Minibinder design against a lipocalin-like protein from Chitinophaga

A tyrosine on one strand of the target, a lipocalin-like protein from Chitinophaga, stands out in this site. The starting design, an 80-residue minibinder, both packs against it and hydrogen-bonds to its backbone. All structures here are computed, and each change in binding reflects a prediction model's assessment of the interface, with nothing measured.

Target sequence: MKRLLVLLIMFTGFVNVTHGQQEASDSIAILGEWNIFGVQAEMYSQQDGILLEKRSTDPRVEDGQLKMGIPQHIRFTEDSCFLGGREAIAGGYDLIRGGLLRVKQVINSRIPAIMKTYQYVLAPGVLTLTLPSVYYQDTGRGEAVKVVYQCQYKRN

Starting binder sequence: SIKVKLKLNHSEEIEIDGKKYRLEAYSVKAPPDISDEELIEVIEEALKEIRKLYPDMIDVDVVVYRYPDGTYVQIIILRQ

The two are predicted to dock like this:
Amino acid sequence: MKRLLVLLIMFTGFVNVTHGQQEASDSIAILGEWNIFGVQAEMYSQQDGILLEKRSTDPRVEDGQLKMGIPQHIRFTEDSCFLGGREAIAGGYDLIRGGLLRVKQVINSRIPAIMKTYQYVLAPGVLTLTLPSVYYQDTGRGEAVKVVYQCQYKRN
Amino acid sequence: SIKVKLKLNHSEEIEIDGKKYRLEAYSVKAPPDISDEELIEVIEEALKEIRKLYPDMIDVDVVVYRYPDGTYVQIIILRQ
Repeated sequence: MKRLLVLLIMFTGFVNVTHGQQEASDSIAILGEWNIFGVQAEMYSQQDGILLEKRSTDPRVEDGQLKMGIPQHIRFTEDSCFLGGREAIAGGYDLIRGGLLRVKQVINSRIPAIMKTYQYVLAPGVLTLTLPSVYYQDTGRGEAVKVVYQCQYKRN
Repeated sequence: SIKVKLKLNHSEEIEIDGKKYRLEAYSVKAPPDISDEELIEVIEEALKEIRKLYPDMIDVDVVVYRYPDGTYVQIIILRQ
């Protein structure tokens, strides 16, 4: 738990989630199906942590960000989380204090299970996930960057 | 049989409960239109290479993102 928690926090360290949510209440409220309706991307300099750019987009519109592997649909049952279409995972998940969602992903029998940890905020009818950070060299800016995606889902 | 080339994109020291760990992000670039089946093979080979490099790593996560210039498999590891 602490290893996955630290991994996600360190990669998304510019998002401070104030803990005021009740995990027991969230475990009921999160059940069902969620469809993406908004994406915010924040790009930071890896060197000094300064925010370089912030964008919002509608992920349902044909646009380059839809090709970034962002889950378009999420389904929670009592014991399983299914992220996106073809890579849906029939594995367990946990809601952890501090607004963390941990999902066990089984790709195939040859690969050990992977634990994905997201920050989540659950409000009536709206689920917001902060994805693991993306790190790359931005050719246009000539510098290493960190991109943080916040994805907004509404109940189906 | 698929060969993958890992590129180190980020490395950072972190501290959890007074213990120090290394957090690293590696990536593999694949064609932008790679099929889902081929993408799984890339992920398998990339994880195989990572486990050879760091057999005692503590944790691993995989993030896939598709850009117009390529599909990137990012592997995020936590090691001692």

That tyrosine is target Tyr135, and binder residues Asn9, His10, Ala25 and Gln74 gather around it. The binder's third strand runs past target Lys67, Met68, Ile114 and Lys116, while its helix meets the target loop holding Asn108, Arg110 and Ile111. Each round applies edits to the template, the best binder so far, which is initially the starting design.

Round 1 tries N9M/E44F, and predicted affinity falls. In the template, Asn9 on the first strand hydrogen-bonds to the backbone of target Tyr135, and Glu44 on the helix forms a hydrogen bond with target Asn108 and a salt bridge with Arg110. Nonpolar side chains cannot reproduce these bonds, which may explain the result, but the variant has no reliable pose to confirm it.

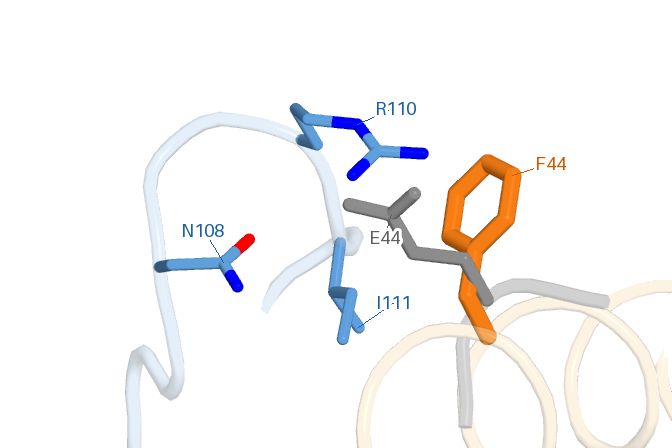
Binder edit E44F near Asn108, Arg110 and Ile111, with the old side chain gray, the new one orange and these target residues blue. Dashes in these pictures mark polar contacts in a single prediction; only those that persist from model to model count as bonds in the text.

Round 2, H10Y/E44D, is predicted to weaken binding. Binder His10, on the first strand, hydrogen-bonds to target Gln46 and rests against Tyr135. Tyrosine may be too long for that space, and aspartate may be too short to reach the partners of binder Glu44. The variant's placement is uncertain, and either edit could be responsible.

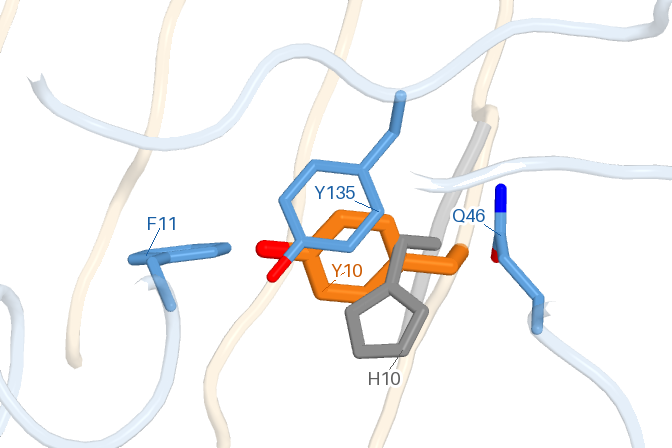
H10Y, laid onto the earlier design's pose, with target Phe11, Gln46 and Tyr135.

In round 3, E44D/R51M has a negative predicted effect. Arg51 on the binder's helix only grazes target Pro112 in the template, and the variant yields no dependable complex. E44D has now appeared in two losing pairs, hinting that reach matters as well as charge, although neither pair isolates it.

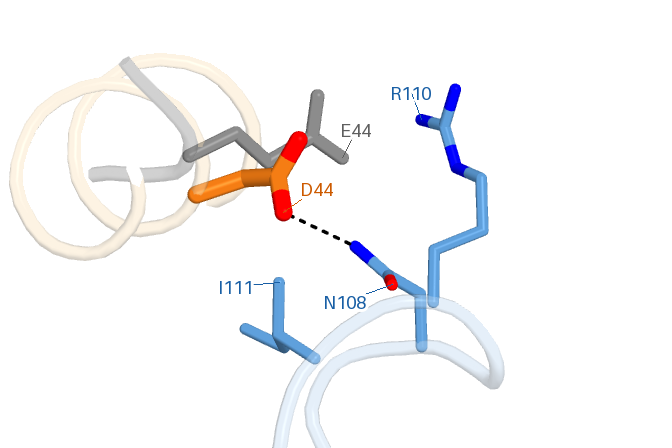
E44D beside target Asn108, Arg110 and Ile111.

Round 4 makes the single edit Q74V, which is predicted to be harmful. From the binder's fourth strand, Gln74 hydrogen-bonds to the backbone of target Ser133 and Tyr135. Valine is shorter and has no polar side-chain group, so losing those bonds is the likely cause, though the variant cannot be placed with confidence.

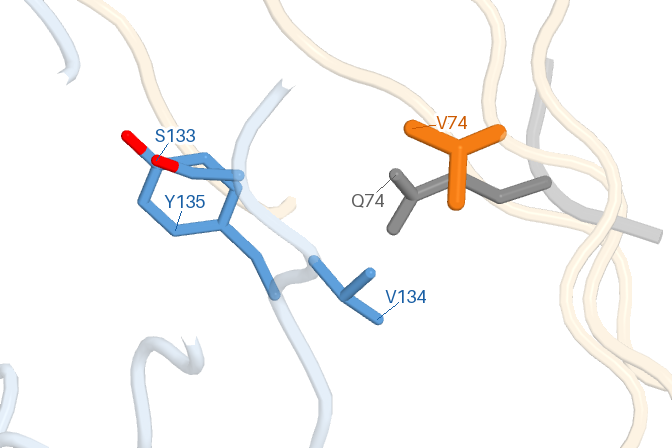
Q74V with target Ser133, Val134 and Tyr135.

With E44R/L47M in round 5, predicted affinity drops. The first edit puts a positive charge where binder Glu44 pairs with target Arg110, and the second alters a helix leucine lying against target Ile111. Charge repulsion is plausible, but no trustworthy pose shows it. The starting design remains the template.

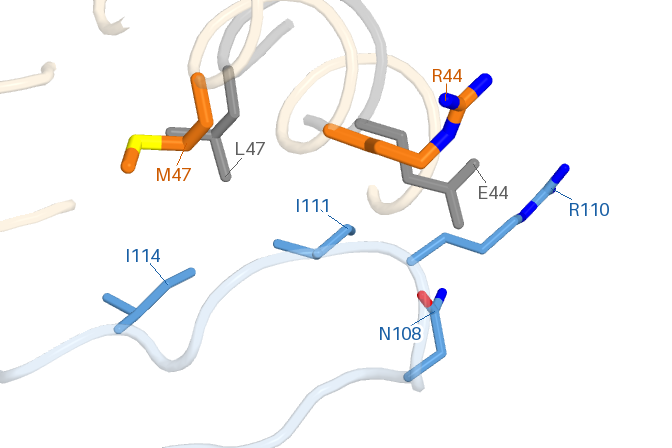
E44R/L47M near target Asn108, Arg110, Ile111 and Ile114.

Round 6, V63T/L78M, is predicted to strengthen binding. On the binder's third strand, Val63 rests on target Pro132, whereas Thr63 has no consistent partner. Position 78, on the fourth strand, has none before or after. Binder Ile14 and Leu47 also lose their packing with target Met10 and Ile111, respectively, so the contacts do not explain the gain. Both edits enter the template.

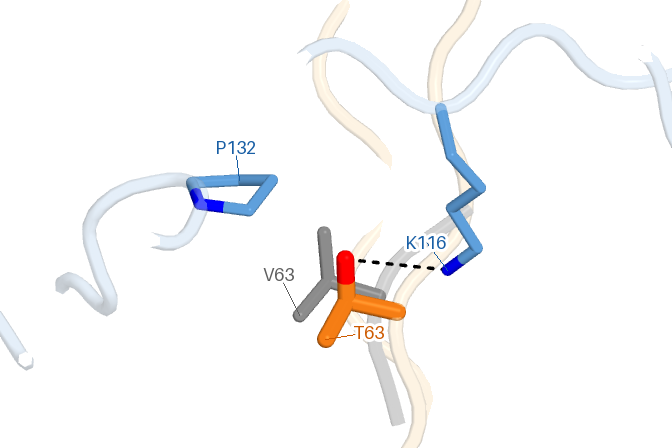
V63T with target Lys116 and Pro132.

Round 7 introduces D59W/Y65W, and the predicted effect is negative. Both sit on the binder's third strand. Trp59 reaches target Phe11 where aspartate has no stable contact, and Trp65 keeps the tyrosine's packing on target Val134 while adding Leu66. The binder shifts, bringing its Glu12 against target Leu7. The added packing does not account for the loss, and the edits are dropped.

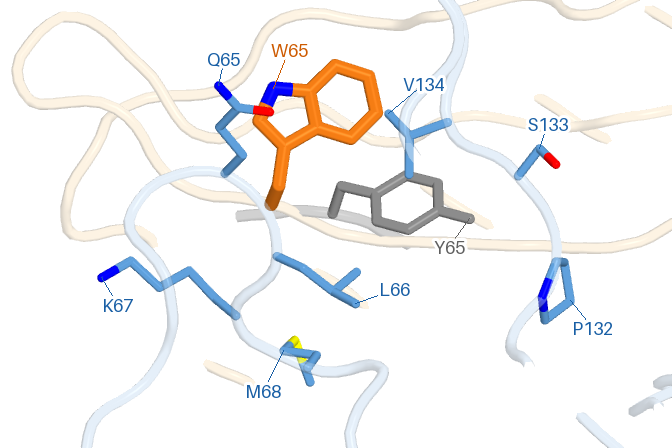
Y65W among target Gln65, Leu66, Lys67, Met68, Pro132, Ser133 and Val134.

In round 8, E12I is predicted to be harmful. Glu12, on the binder's first strand, makes no lasting contact in the template, and the variant has no well-defined pose. The contacts leave this result unexplained.

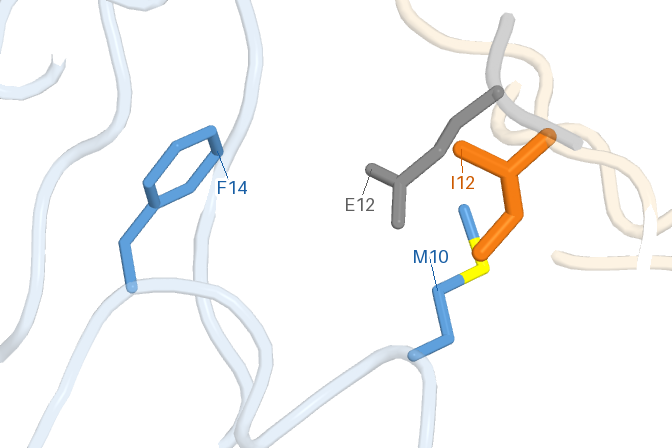
E12I near target Met10 and Phe14.

Round 9 tries L23Y/Q74I, and predicted affinity falls sharply. Leu23, on the binder's second strand, has no regular partner in this template, while Gln74 still bonds to the backbone of target Ser133 and Tyr135. Isoleucine, like valine, cannot make those bonds. The bulky tyrosine may add to the loss, but the modelled complex is too uncertain to tell.

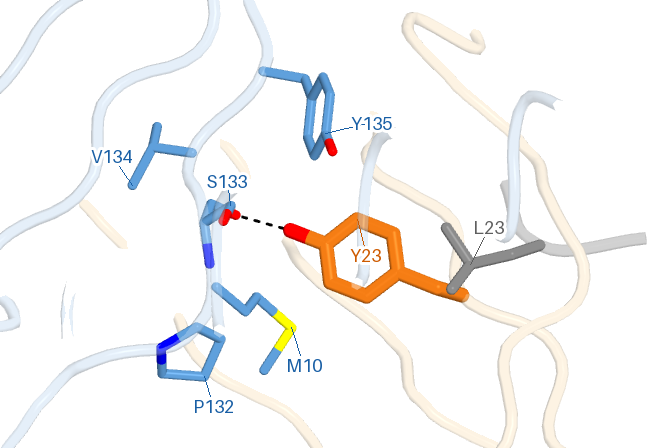
L23Y with target Met10, Pro132, Ser133, Val134 and Tyr135.

Round 10, H10F/V64Y, is predicted to weaken binding. Phenylalanine lacks the ring nitrogens that let binder His10 hydrogen-bond to target Gln46. Tyrosine adds bulk on the third strand, where binder Val64 just brushes target Met68. Either could disturb the fit, and no reliable pose emerges.

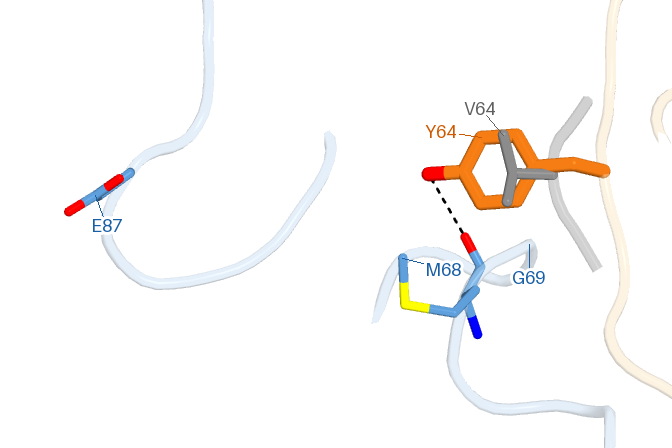
V64Y beside target Met68, Gly69 and Glu87.

In round 11, E15Q/Y21W is predicted to be harmless, with no clear gain. These positions, on the binder's first and second strands, hold no steady contact before or after, although the pose moves. The template stays as it is.

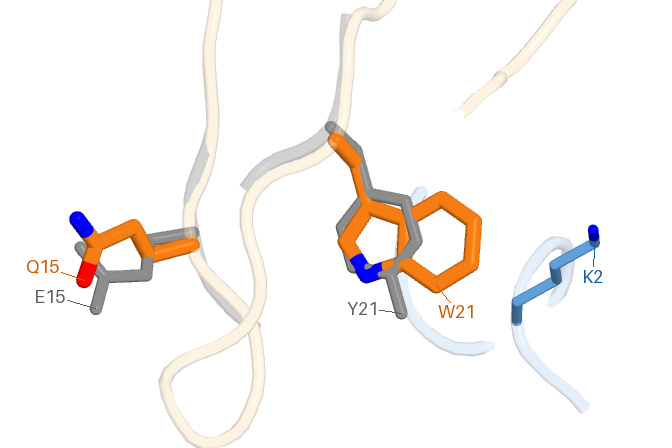
E15Q/Y21W with target Lys2.

Round 12 makes L23G, and predicted affinity is about unchanged. Binder Gly23 lightly touches target Met10 and Phe11, where leucine has no firm contact. In a shifted pose, binder Asp36 forms a salt bridge with target Lys67, binder Val64 packs against the same lysine, and binder Asp61 meets target Lys116. The leucine side chain seems dispensable here, but the edit is not kept.

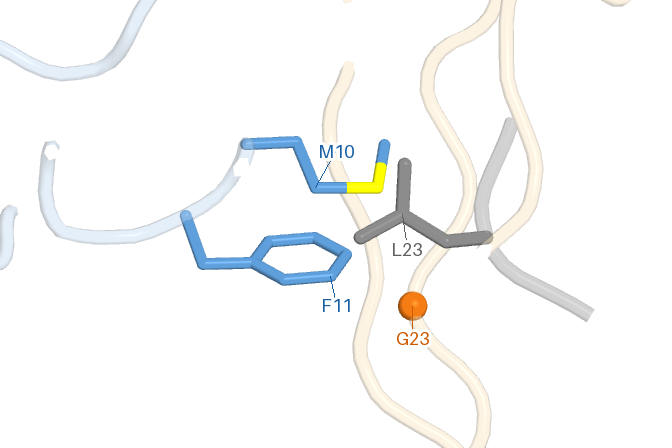
L23G near target Met10 and Phe11.

With Y72F/I76L in round 13, predicted affinity rises sharply. On the binder's fourth strand, Tyr72 has no stable contact, but Phe72 lies against target Val134 and Tyr136. Binder Ile76 packs against target Tyr135, while Leu76 only skims it and Pro132. The pose shifts, bringing binder Asp61 onto target Lys116 and binder Tyr65 onto target Tyr149. Removing the hydroxyl may let the ring settle on a nonpolar patch, though neither edit is tested alone. Both join the template.

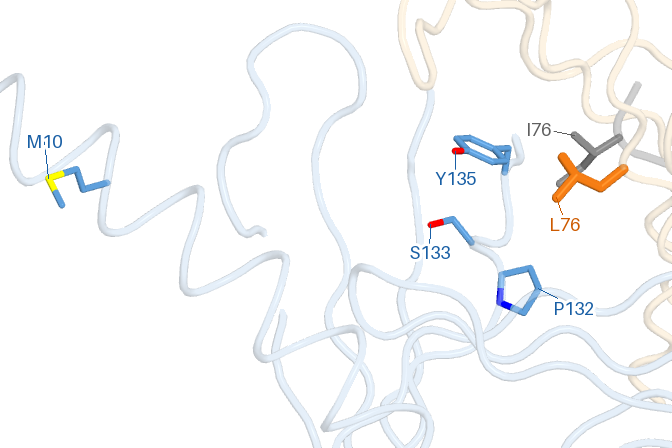
I76L with target Met10, Pro132, Ser133 and Tyr135.

Round 14, I14V/D59G, has a strongly negative predicted effect. Binder Asp59 now forms a salt bridge with target Arg102 and packs against Met115, and glycine does neither. Position 14, on the binder's first strand, has no consistent partner in either form. The binder moves, its Leu76 gaining target Tyr135 while its helix loses packing with target Leu66 and Met68. The lost charge pair and a more flexible strand are plausible causes, though I14V may contribute.

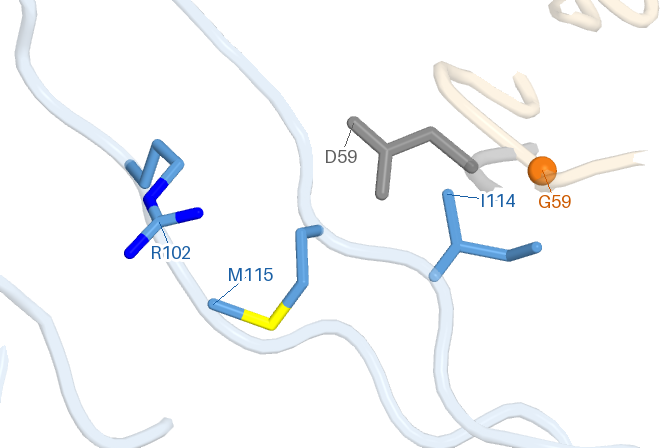
D59G beside target Arg102, Ile114 and Met115.

In round 15, I43M is predicted to be harmful. Ile43 on the binder's helix packs against target Met68 and Ile111, whereas methionine only grazes target Ile107 and Ile114. As the pose shifts, binder Asp61 gains target Pro132, but binder Asp36 and Leu39 leave target Leu66, and binder Asn9 leaves target Tyr136. The compact, branched isoleucine probably seats the helix better than a flexible chain does.

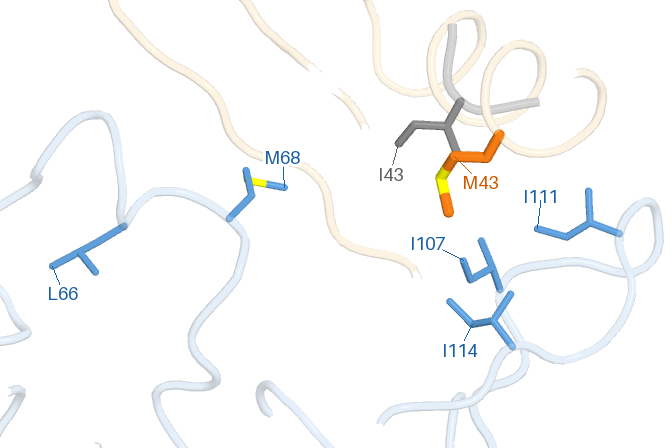
I43M among target Leu66, Met68, Ile107, Ile111 and Ile114.

Round 16 makes Y67W, which is predicted to be helpful. Tyr67, on the binder's third strand, has no lasting contact in the template, while the larger tryptophan reaches target Tyr136. Binder Asp36 also gains a hydrogen bond to the backbone of target Gln65, and binder His10 loses its packing against target Gln46. The broader aromatic surface probably supplies the gain, and the edit is carried forward.

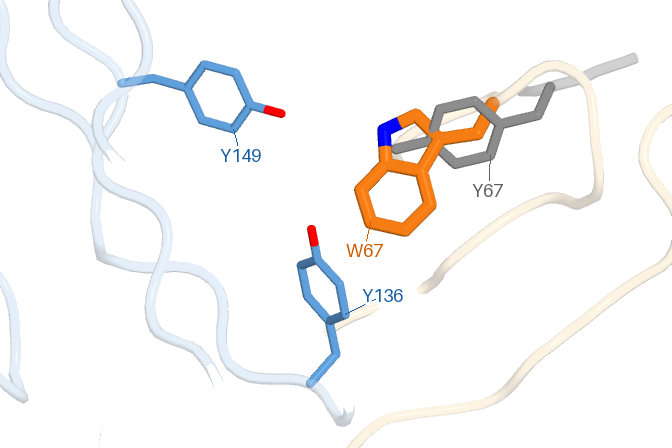
Y67W with target Tyr136 and Tyr149.

Round 17, E41D/Y65E, is predicted to weaken binding greatly. On the binder's helix, Asp41 forms a salt bridge with target Arg110, which Glu41 hardly touches. Binder Glu65 keeps the tyrosine's packing with target Tyr149 and adds a hydrogen bond to it, but loses target Val134. The binder shifts, its Asp61 meeting target Pro132 as its Asp36 and Leu39 lose their hold on the target loop at Gln65 and Leu66. The new polar bonds apparently cannot repay the lost packing.

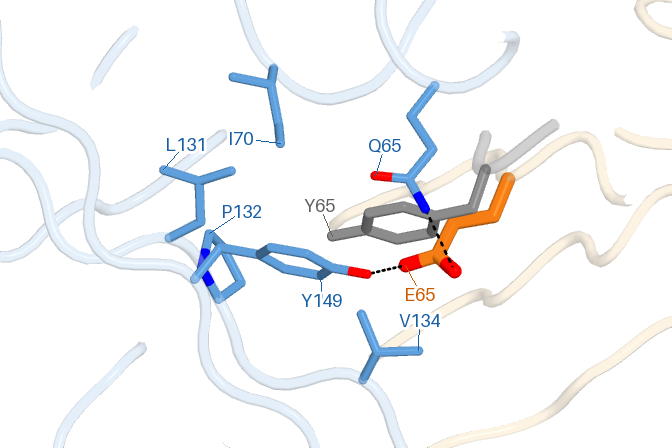
Y65E among target Gln65, Ile70, Leu131, Pro132, Val134 and Tyr149.

With Q74H in round 18, predicted affinity falls. Binder His74 keeps the packing against target Val134 and the bond to the Tyr135 backbone, but loses the bond to Ser133. Elsewhere, binder Asp36 trades its hydrogen bond with target Gln65 for packing, and binder Tyr65 gains target Ile70. Glutamine's amide seems able to bridge the backbone sites in a way that histidine, valine and isoleucine cannot.

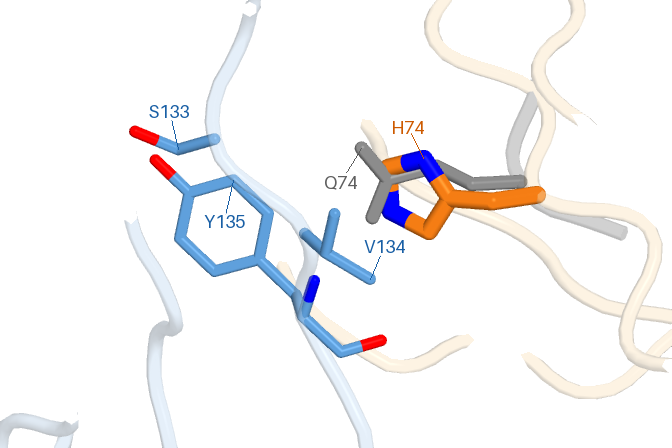
Q74H beside target Ser133, Val134 and Tyr135.

Round 19 tries D17S/D36N, and the predicted effect is strongly negative. Binder position 17 lies in a loop without a steady partner either way. On the helix, Asp36 bonds to the backbone of target Gln65 and rests on Leu66, while Asn36 merely brushes target Arg86. The pose moves, taking binder Leu39 and Ile40 off target Leu66 and binder Ile43 off target Met68. The carboxylate may anchor this end of the helix, though D17S cannot be excluded as a cause. Neither edit is kept.

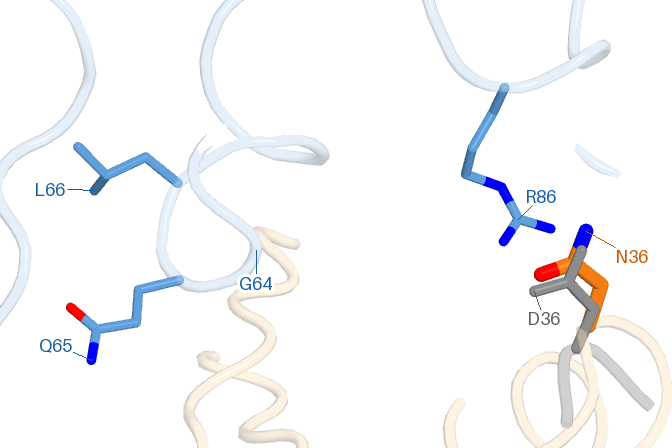
D36N with target Gly64, Gln65, Leu66 and Arg86.

The best design is the template from round 16, carrying V63T/Y67W/Y72F/I76L/L78M. It is predicted to bind far better than the starting design, and its interface is modelled with confidence.

Final binder sequence: SIKVKLKLNHSEEIEIDGKKYRLEAYSVKAPPDISDEELIEVIEEALKEIRKLYPDMIDVDVTVYRWPDGTFVQILIMRQ

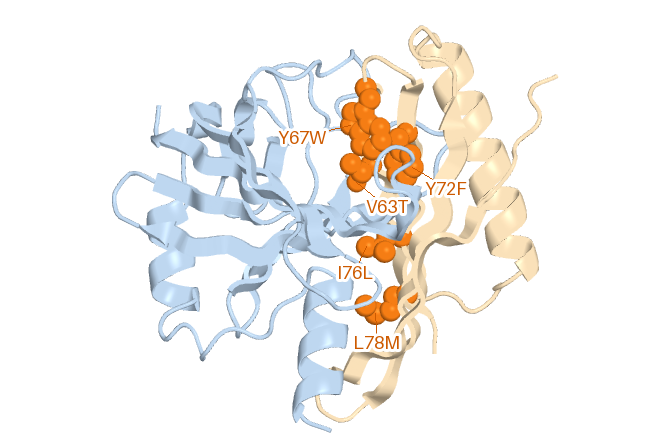
The whole final complex, with the target pale blue, the binder pale orange and side chains that differ from the start as orange spheres.

The predictions favor a binder that meets the target strand around Tyr135 with well-placed polar groups. Binder Gln74 and Asn9 offer amides to the target backbone, and binder His10 bonds to target Gln46. Of these, only Gln74 is tested alone. Beside them, aromatic rings are favored at binder positions 65, 67 and 72, where tyrosine, tryptophan and phenylalanine together cover target Val134, Tyr136 and Tyr149.

On the binder's helix, the favored design uses branched nonpolar side chains, Leu39, Ile40 and Ile43, against target Leu66, Met68 and Ile111. Acids flank them, with Asp36 at target Gln65 and Glu44 at target Arg110. The binder's third strand makes backbone hydrogen bonds with target Met68 and Met115, sets Asp59 against target Arg102, and offers Asp61 and Thr63 to target Lys116.

The predictions argue against replacing binder Gln74 or putting methionine at position 43. With less certainty, because those edits come in pairs, they also disfavor changing binder Asn9, His10, Asp36, Glu44, Asp59 or Tyr65. Above all, they favor keeping the helix seated on target Leu66, since every variant that loses this packing has lower predicted affinity, even when it gains contacts elsewhere.